Side-chain replacements in a nanobody directed at a stage 0 sporulation protein A homolog

The nanobody covered a surface formed by two helices, a strand and adjoining loops of a stage 0 sporulation protein A homolog from Bacillota. Hydrophobic side chains lay there among glutamates and other polar residues. All structures were computed models, and all binding outcomes were predictions drawn from them rather than measurements.

Target sequence: MNSEKKSQLKKILVVDDEDIIRDLMGEILTLLGYEPILCGSPVDSIQLYLERHDEISLIFIDMIMPEISGRQLFDEFMKIDPTKKVIVLSGYSMEHETQKLLEDGVSAFVQKPVSIKELSKIISENIG

Starting nanobody sequence: EVQLVESGGGLVQAGGSLRLSCVASGITIENHILAWYRQPPGNERDWVATIHKEHTIYADSVKGRFTVSRDNAKNTLYLQMNSLEPEDTATYYCWDKKNDIWGQGTLVTVSS

Predicted complex (target, then binder):
């Protein structure tokens, strides 16, 4: 009976406003043996993180989102609980902004398009 | 103790090439995020390039001319600099993100 093992899986928060990307990340994370927590609203993700940060093991945030950039979201998350590692999903045109986030404490980056193999490697290195 | 030591700097004519090395000790660079920065005389330190695993990112000013790479067996980070311009004149530093450690730098001077 593997359903109870699934409920004990490490939880990974994904914040991305694009439905297709967010759903794809959810499918990949499930296949890799994690429990995805998917959020399409960066504003709502701040409240979600405030309430659930203790149960979250790793965070993915997209660099470009409406209303709140990945930079601003990272800053808000670090105010709430700075102990969780954040990985940014970066496009080719975002290299300078990605580097600034790495300097400021983002744990790693993944360049789009993402692959299951790349995600598996970077999650295993960062998930605590 | 973690140490990073840069080498390979020198004087070169515009249009020339140099390869910088950063030898690490006290860490195994294979799984680290490592970067090159440069500080032009009298100016702030500017980011140049970053490498982690198969992923590399570059500052716009060096894209297409510089290549960051590493040799895990030698525990060494490299910066291949081609088509050098006088604006590339700077002291070049390597940086290990995890330990927030910098090397002491190697000077590159590009003459016109």
């Amino acid at each position: 009976m593997n359903s109870e093992k699934k409920s004990q899986l490490k939880k990974i928060l994904v914040v991305d406003d694009e439905d297709i990307i967010r759903d794809l990340m959810g499918e990949i994370l499930t296949l890799l043996g994690y429990e995805p927590i998917l959020c399409g609203s960066p504003v709502d993700s701040i409240q979600l993180y405030l309430e659930r940060h203790d149960e979250i093991s790793l965070i993915f945030i997209d660099m470009i989102m409406p209303e709140i950039s990945g930079r601003q979201l990272f800053d808000e998350f670090m105010k709430i609980d700075p102990t969780k590692k954040v990985i940014v999903l970066s496009g080719y045109s975002m290299e300078h902004e990605t580097q600034k986030l790495l300097e400021d404490g983002v744990s790693a980056f993944v360049q789009k398009p993402v692959s299951i193999k790349e995600l598996s490697k970077i999650i295993s290195e960062n998930i605590g | 103790e973690v140490q990073l030591v840069e080498s390979g700097g020198g004087l070169v004519q515009a249009g020339g090439s140099l390869r910088l090395s950063c030898v690490a000790s006290g860490i195994t660079i294979e799984n680290h995020i490592l970067a090159w920065y440069r500080q032009p005389p009298g100016n702030e330190r500017d980011w140049v390039a970053t490498i982690h695993k198969e992923h590399t990112i570059y500052a716009d000013s060096v894209k297409g001319r510089f290549t960051v790479s590493r040799d895990n067996a030698k525990n060494t980070l490299y910066l291949q600099m081609n088509s050098l311009e006088p604006e590339d004149t700077a002291t070049y530093y390597c940086w290990d993100k995890k330990n927030d450690i910098w090397g002491q730098g190697t000077l590159v001077t590009v003459s016109s």

Residues were numbered sequentially along each chain, without an antibody numbering scheme. Each mutant was made from, and compared with, the best design so far, termed the parent sequence.

1. N31F replaced a CDR1 asparagine that only grazed target E125. The predicted binding verdict was steady, and the parent sequence was kept. The phenylalanine also just brushed E125, suggesting that the larger ring found little to rest against. Elsewhere, binder H55 gained contacts with target V110 and E118, while binder Y37 lost its packing against target E103.

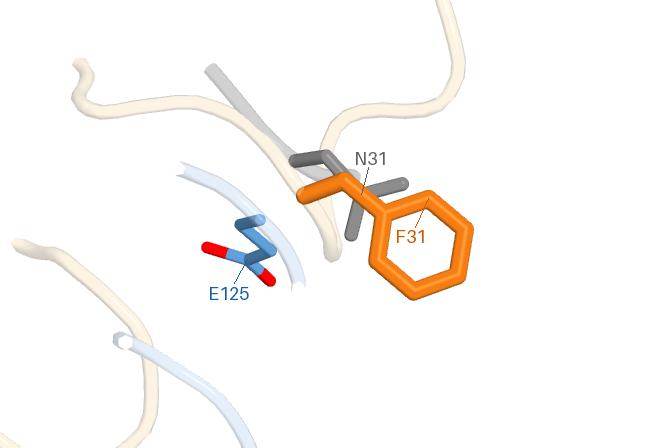
Binder N31F beside target E125, with the old side chain in gray, the new one in orange and the target in blue. Throughout, dashed lines are the polar contacts of just the one model drawn; a bond that most other predictions lack is treated as absent in the text.

2. I57G removed a CDR2 side chain that lay against target E95, T98, Q99 and F109. With I57G in place, predicted binding fell sharply, and the mutant was discarded. No reliable complex emerged. Glycine probably left a gap over the target's F109 ring and may have loosened the binder backbone.

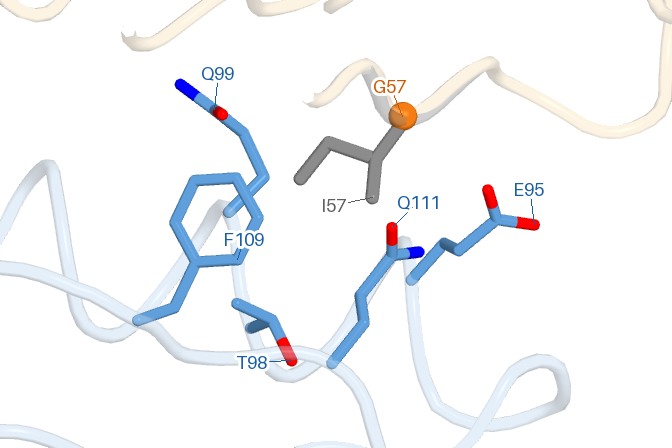
I57G overlaid on the parent pose, near target E95, T98, Q99 and F109.

3. H52Y altered a CDR2 histidine that hydrogen-bonded to target E125. Should the binder carry H52Y, the models indicated, its affinity would rise, and this mutant became the parent sequence. The tyrosine kept the bond and added packing against target A108, F109 and I122, so better coverage of this hydrophobic patch was the likely benefit. Binder K53 and H55 also gained contact with target I122 and V110, respectively, while binder K97 lost contact with target S107.

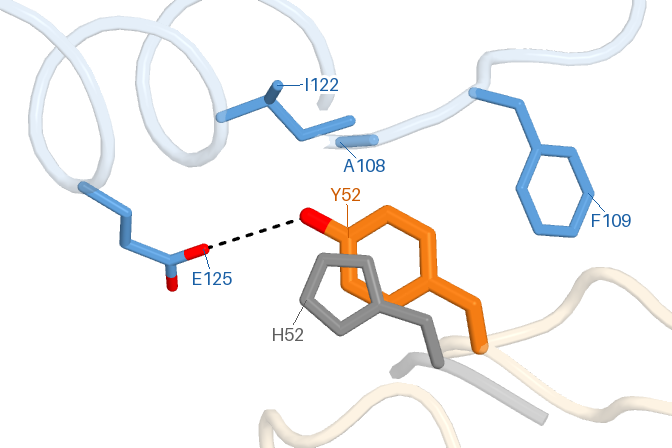
H52Y with target A108, F109, I122 and E125.

4. H55F changed a CDR2 histidine that touched target F109, V110, Q111 and E118 and hydrogen-bonded to the last two. Relative to the parent sequence, predicted binding deteriorated, so histidine stayed. The phenylalanine rested against target F109, V110, Q111 and I122, but its side chain could form neither hydrogen bond. The added hydrophobic contact apparently did not repay that loss.

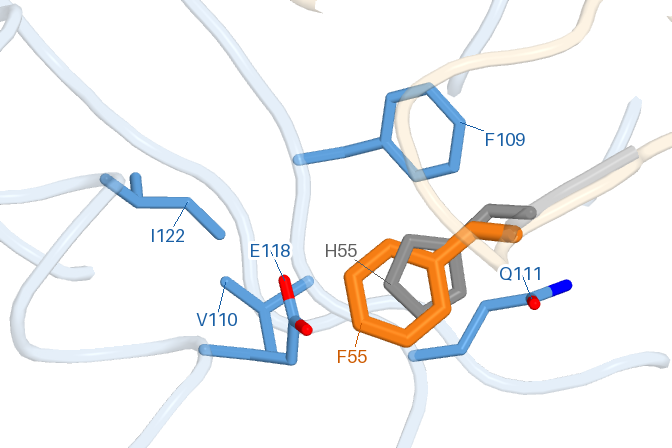
H55F with target F109, V110, Q111, E118 and I122.

5. Y52K replaced the CDR2 tyrosine that covered target A108, F109 and I122 and bonded to E125. The computed verdict was much weaker binding, and the replacement was dropped. The mutant had no dependable bound arrangement. Although lysine could in principle pair with the glutamate, a flexible, charged chain was probably a poor substitute for a ring on this nonpolar patch.

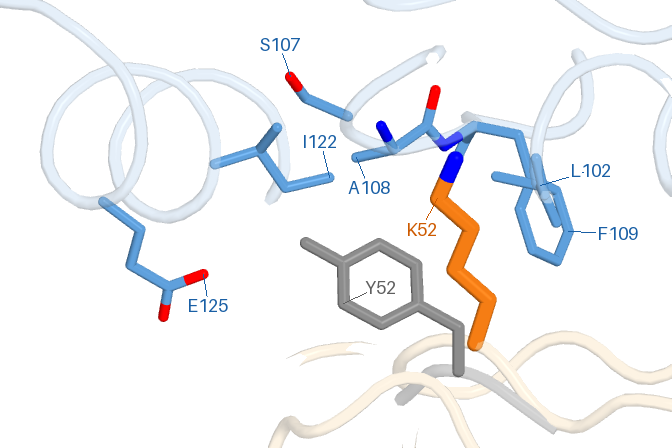
Y52K overlaid on the parent pose, near target A108, F109, I122 and E125.

6. I57L exchanged the CDR2 isoleucine contacting target E95, T98, Q99 and F109 for its isomer. With I57L in place, predicted binding rose, and the replacement joined H52Y in the parent sequence. Leucine still touched target E95, T98 and F109 but no longer Q99, so the contacts alone did not explain the gain. Branching farther from the backbone may have given a more comfortable fit.

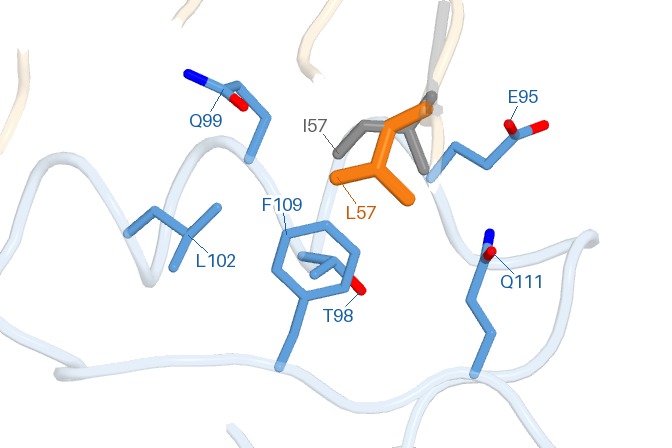
I57L with target E95, T98, Q99 and F109.

7. Y52F removed the hydroxyl from the CDR2 tyrosine lying on target A108, F109 and I122. A binder carrying Y52F was expected to lose affinity, and tyrosine was retained. Phenylalanine made the same contacts, although binder N31 lost its packing against target E125. The hydroxyl may have suited the polar edge of the patch, but its bond to E125 was absent from this parent's model, leaving the cause uncertain.

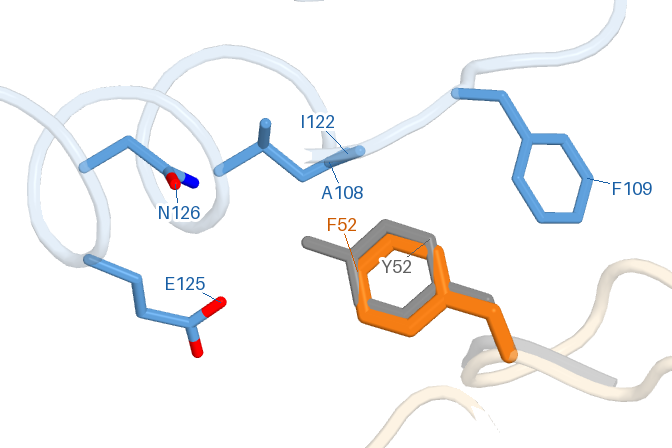
Y52F with target A108, F109, I122, E125 and N126.

8. Y58F altered a CDR2 tyrosine whose backbone hydrogen-bonded to target E95. Modelled binding persisted essentially unchanged relative to the parent sequence, which was kept. The bond survived, and binder K97 regained contact with target S107. An interaction made through the main chain presumably had no need of the hydroxyl.

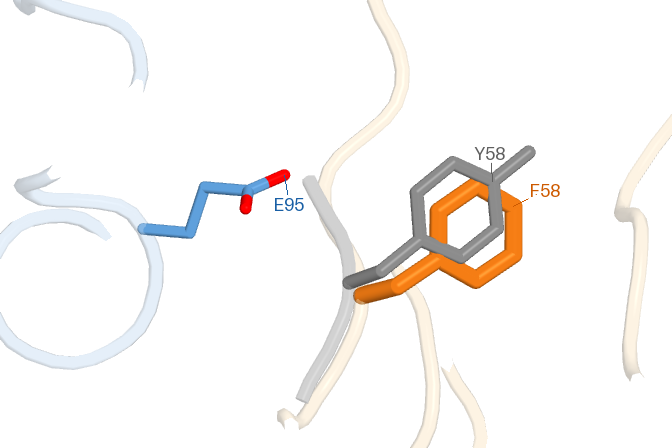
Y58F with target E95.

9. K97V shortened a CDR3 lysine that leaned on target L102 and hydrogen-bonded to the backbone of target V106. The predicted verdict was greatly worsened binding, and lysine stayed. The mutant could not be placed on the target with confidence. Valine probably lacked both the reach and the hydrogen-bond donor that this site called for.

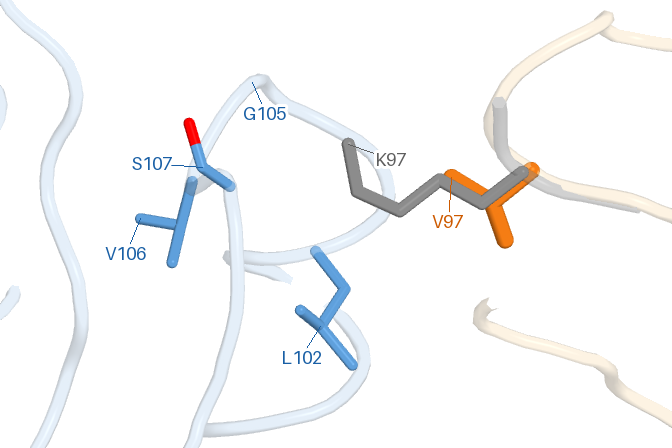
K97V overlaid on the parent pose, near target L102, G105, V106 and S107.

10. L57F introduced an aromatic ring where the CDR2 leucine met target E95, T98 and F109. With L57F in place, computed binding fell steeply, and the mutant was set aside. No trustworthy complex was available to inspect, but the rigid ring may have been too bulky for the space between the target's helix and strand.

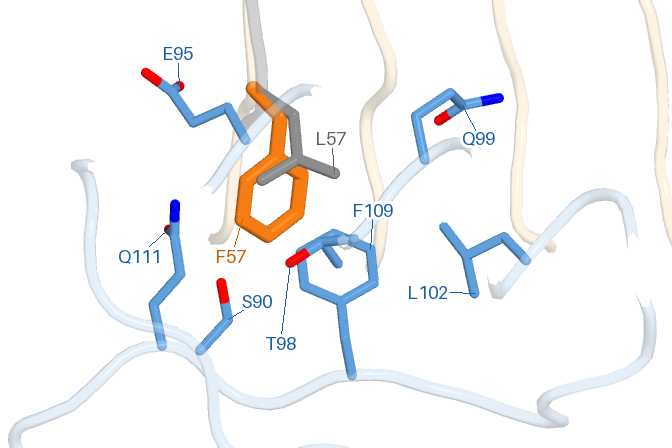
L57F overlaid on the parent pose, near target E95, T98, L102 and F109.

11. T50R replaced a small CDR2 residue that hydrogen-bonded to target Q99. Should the binder carry T50R, its affinity was predicted to fall markedly, so threonine remained. The binding geometry was unresolved. Arginine plausibly crowded the interface and brought a charge close to the target's nonpolar L102 and F109.

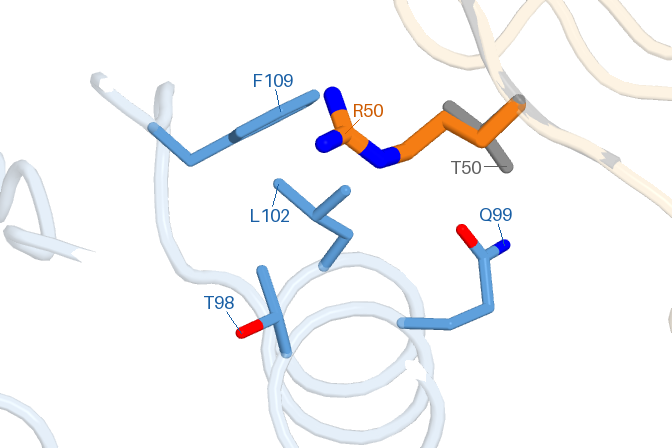
T50R overlaid on the parent pose, near target T98, Q99, L102 and F109.

12. K97Y put tyrosine in place of the CDR3 lysine that contacted target L102 and the V106 backbone. Relative to the parent sequence, predicted binding deteriorated severely, and the replacement was rejected. No convincing complex was obtained. Together with K97V, this suggested that neither a short branch nor a broad ring could reproduce lysine's slender chain and terminal amine.

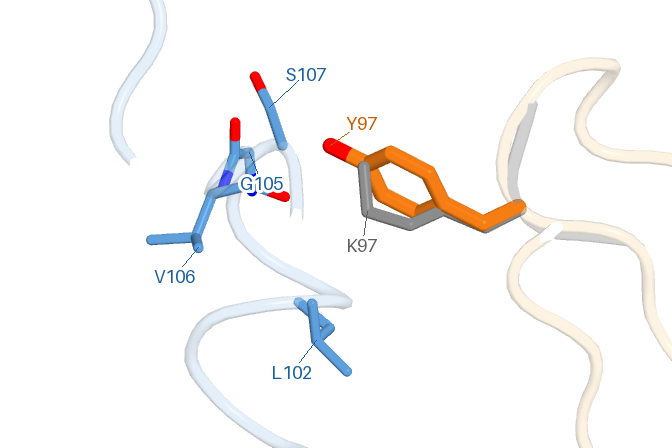
K97Y overlaid on the parent pose, near target L102, G105, V106 and S107.

13. L57Q placed an amide where the CDR2 leucine touched target E95, T98 and F109. The modelled verdict was far poorer binding, and leucine was kept. New contacts could not be assigned reliably. Burying a polar group against the target's F109 probably cost more in lost hydration than it returned.

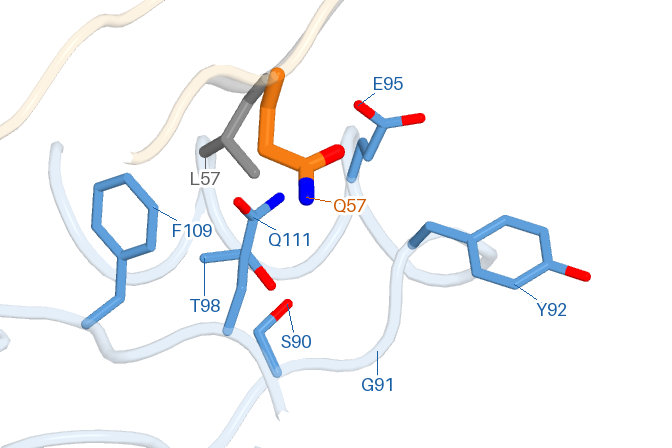
L57Q overlaid on the parent pose, near target Y92, E95, T98 and F109.

14. L57H substituted histidine for the same leucine, seated against target E95, T98 and F109. With L57H in place, predicted binding dropped heavily, and the parent sequence stood. The models gave no settled orientation. Histidine combined a rigid ring with polarity, either of which may have been unsuitable here.

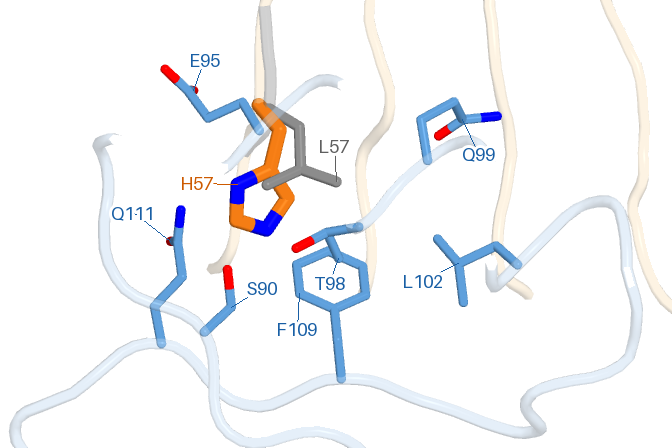
L57H overlaid on the parent pose, near target E95, T98, Q99 and F109.

15. H55N replaced the CDR2 histidine that lay along target F109 and V110 and hydrogen-bonded to Q111 and E118. A binder carrying H55N was expected to hold its affinity roughly steady, and the replacement was not adopted. Asparagine touched target F109 and Q111 and bonded to E118 and the Q111 backbone, while binder Y52 regained its bond to target E125. The contrast with H55F suggested that hydrogen bonding mattered more here than a ring.

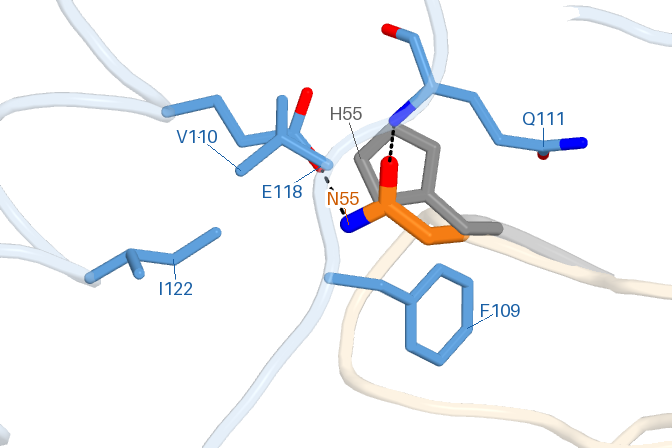
H55N with target F109, V110, Q111, E118 and I122.

16. N31D gave a negative charge to the CDR1 position that, in this parent, touched and hydrogen-bonded to target E125. Predicted binding remained about level with the parent sequence, which was retained. The aspartate sat near the like-charged glutamate without the bond, and binder K97 gained contact with target S107. Surrounding water may have softened the repulsion.

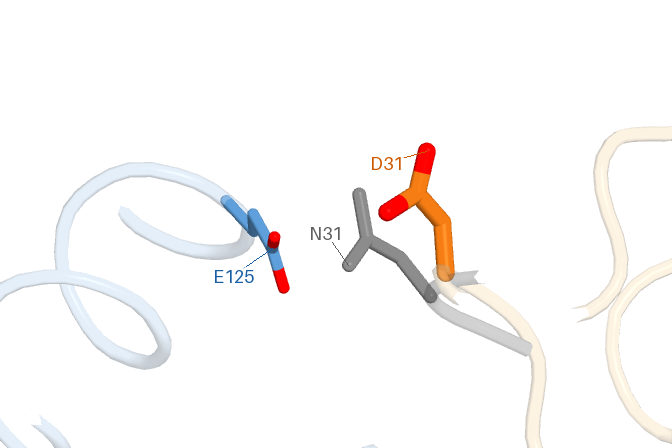
N31D with target E125.

17. L57G removed the CDR2 leucine side chain from its place against target E95, T98 and F109. The computed verdict was a large loss of binding, and the mutant was discarded. As with I57G, no credible complex emerged. Even with tyrosine now at binder position 52, the interface seemed to need this space filled.

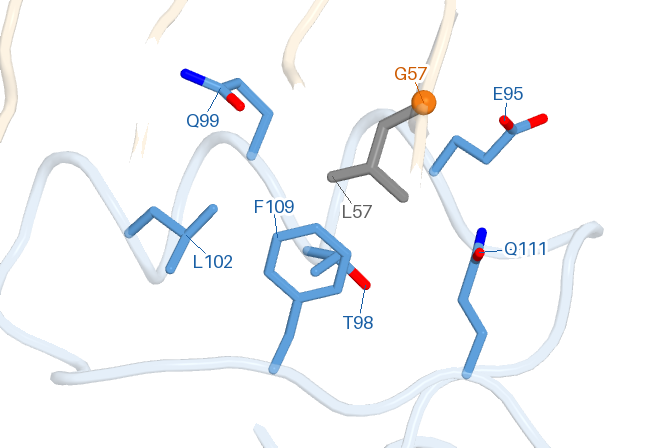
L57G overlaid on the parent pose, near target E95, T98, Q99 and F109.

18. K53Y replaced a CDR2 lysine that touched target I122 and formed a salt bridge with target E125. With K53Y in place, predicted binding rose, and the replacement was carried forward. Tyrosine lay against both residues and hydrogen-bonded to E125, while binder K97 regained contact with target S107. Broader packing with a neutral hydrogen bond apparently outweighed the lost charge pair.

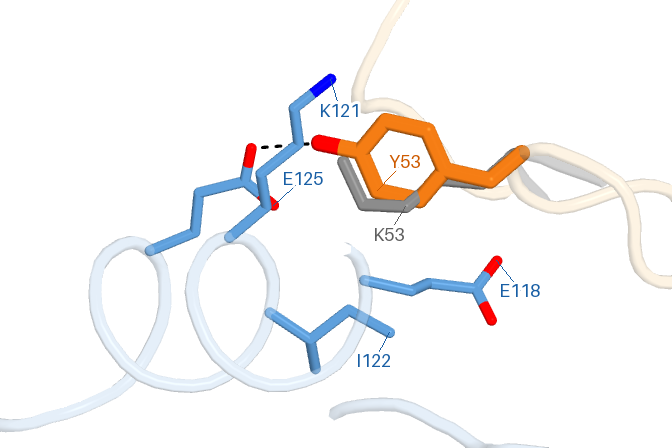
K53Y with target E118, K121, I122 and E125.

The best design overall combined H52Y, K53Y and I57L, all in CDR2. It was predicted to bind far better than the starting nanobody, and its interface was modelled with confidence.

Final nanobody sequence: EVQLVESGGGLVQAGGSLRLSCVASGITIENHILAWYRQPPGNERDWVATIYYEHTLYADSVKGRFTVSRDNAKNTLYLQMNSLEPEDTATYYCWDKKNDIWGQGTLVTVSS

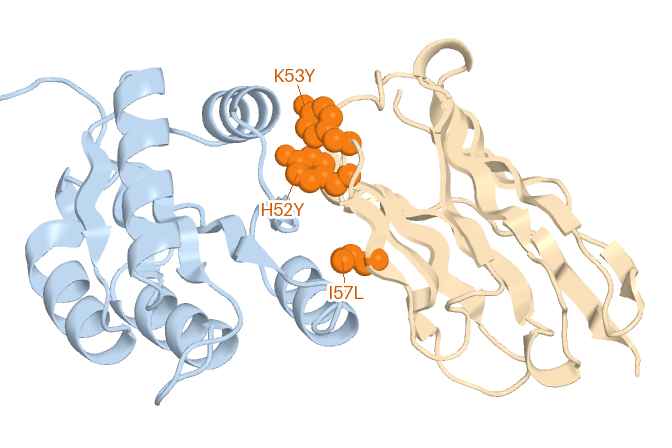
The final complex, with the target in pale blue, the binder in pale orange and the side chains that differ from the start as orange spheres.

The predictions favored a binder whose CDR2 covered the hydrophobic surface around target F109 and I122 while hydrogen-bonding to its polar border. Binder position 57 called for a medium-sized aliphatic side chain, with leucine ahead of isoleucine. Tyrosine did best of the residues tried at binder position 52, over target A108, F109 and I122, and at position 53, against target I122 and E125. Binder position 55 suited histidine or asparagine, both able to bond to target Q111 and E118.

The models also favored keeping the small binder T50 beside target Q99, and binder K97 reaching past target L102 to the V106 backbone. Binder positions 31 and 58 tolerated the replacements tried. The binder's framework residues Y37, W47 and K63 engaged the target helix bearing E95, Q99 and E103, although their importance went untested.

The predictions weighed most heavily against glycine, polar or aromatic residues at binder position 57, arginine at 50, lysine at 52, and valine or tyrosine at 97, and less heavily against phenylalanine at 52 or 55. Despite the target's many glutamates, they favored well-fitted packing with hydrogen bonds over added positive charge at the positions examined.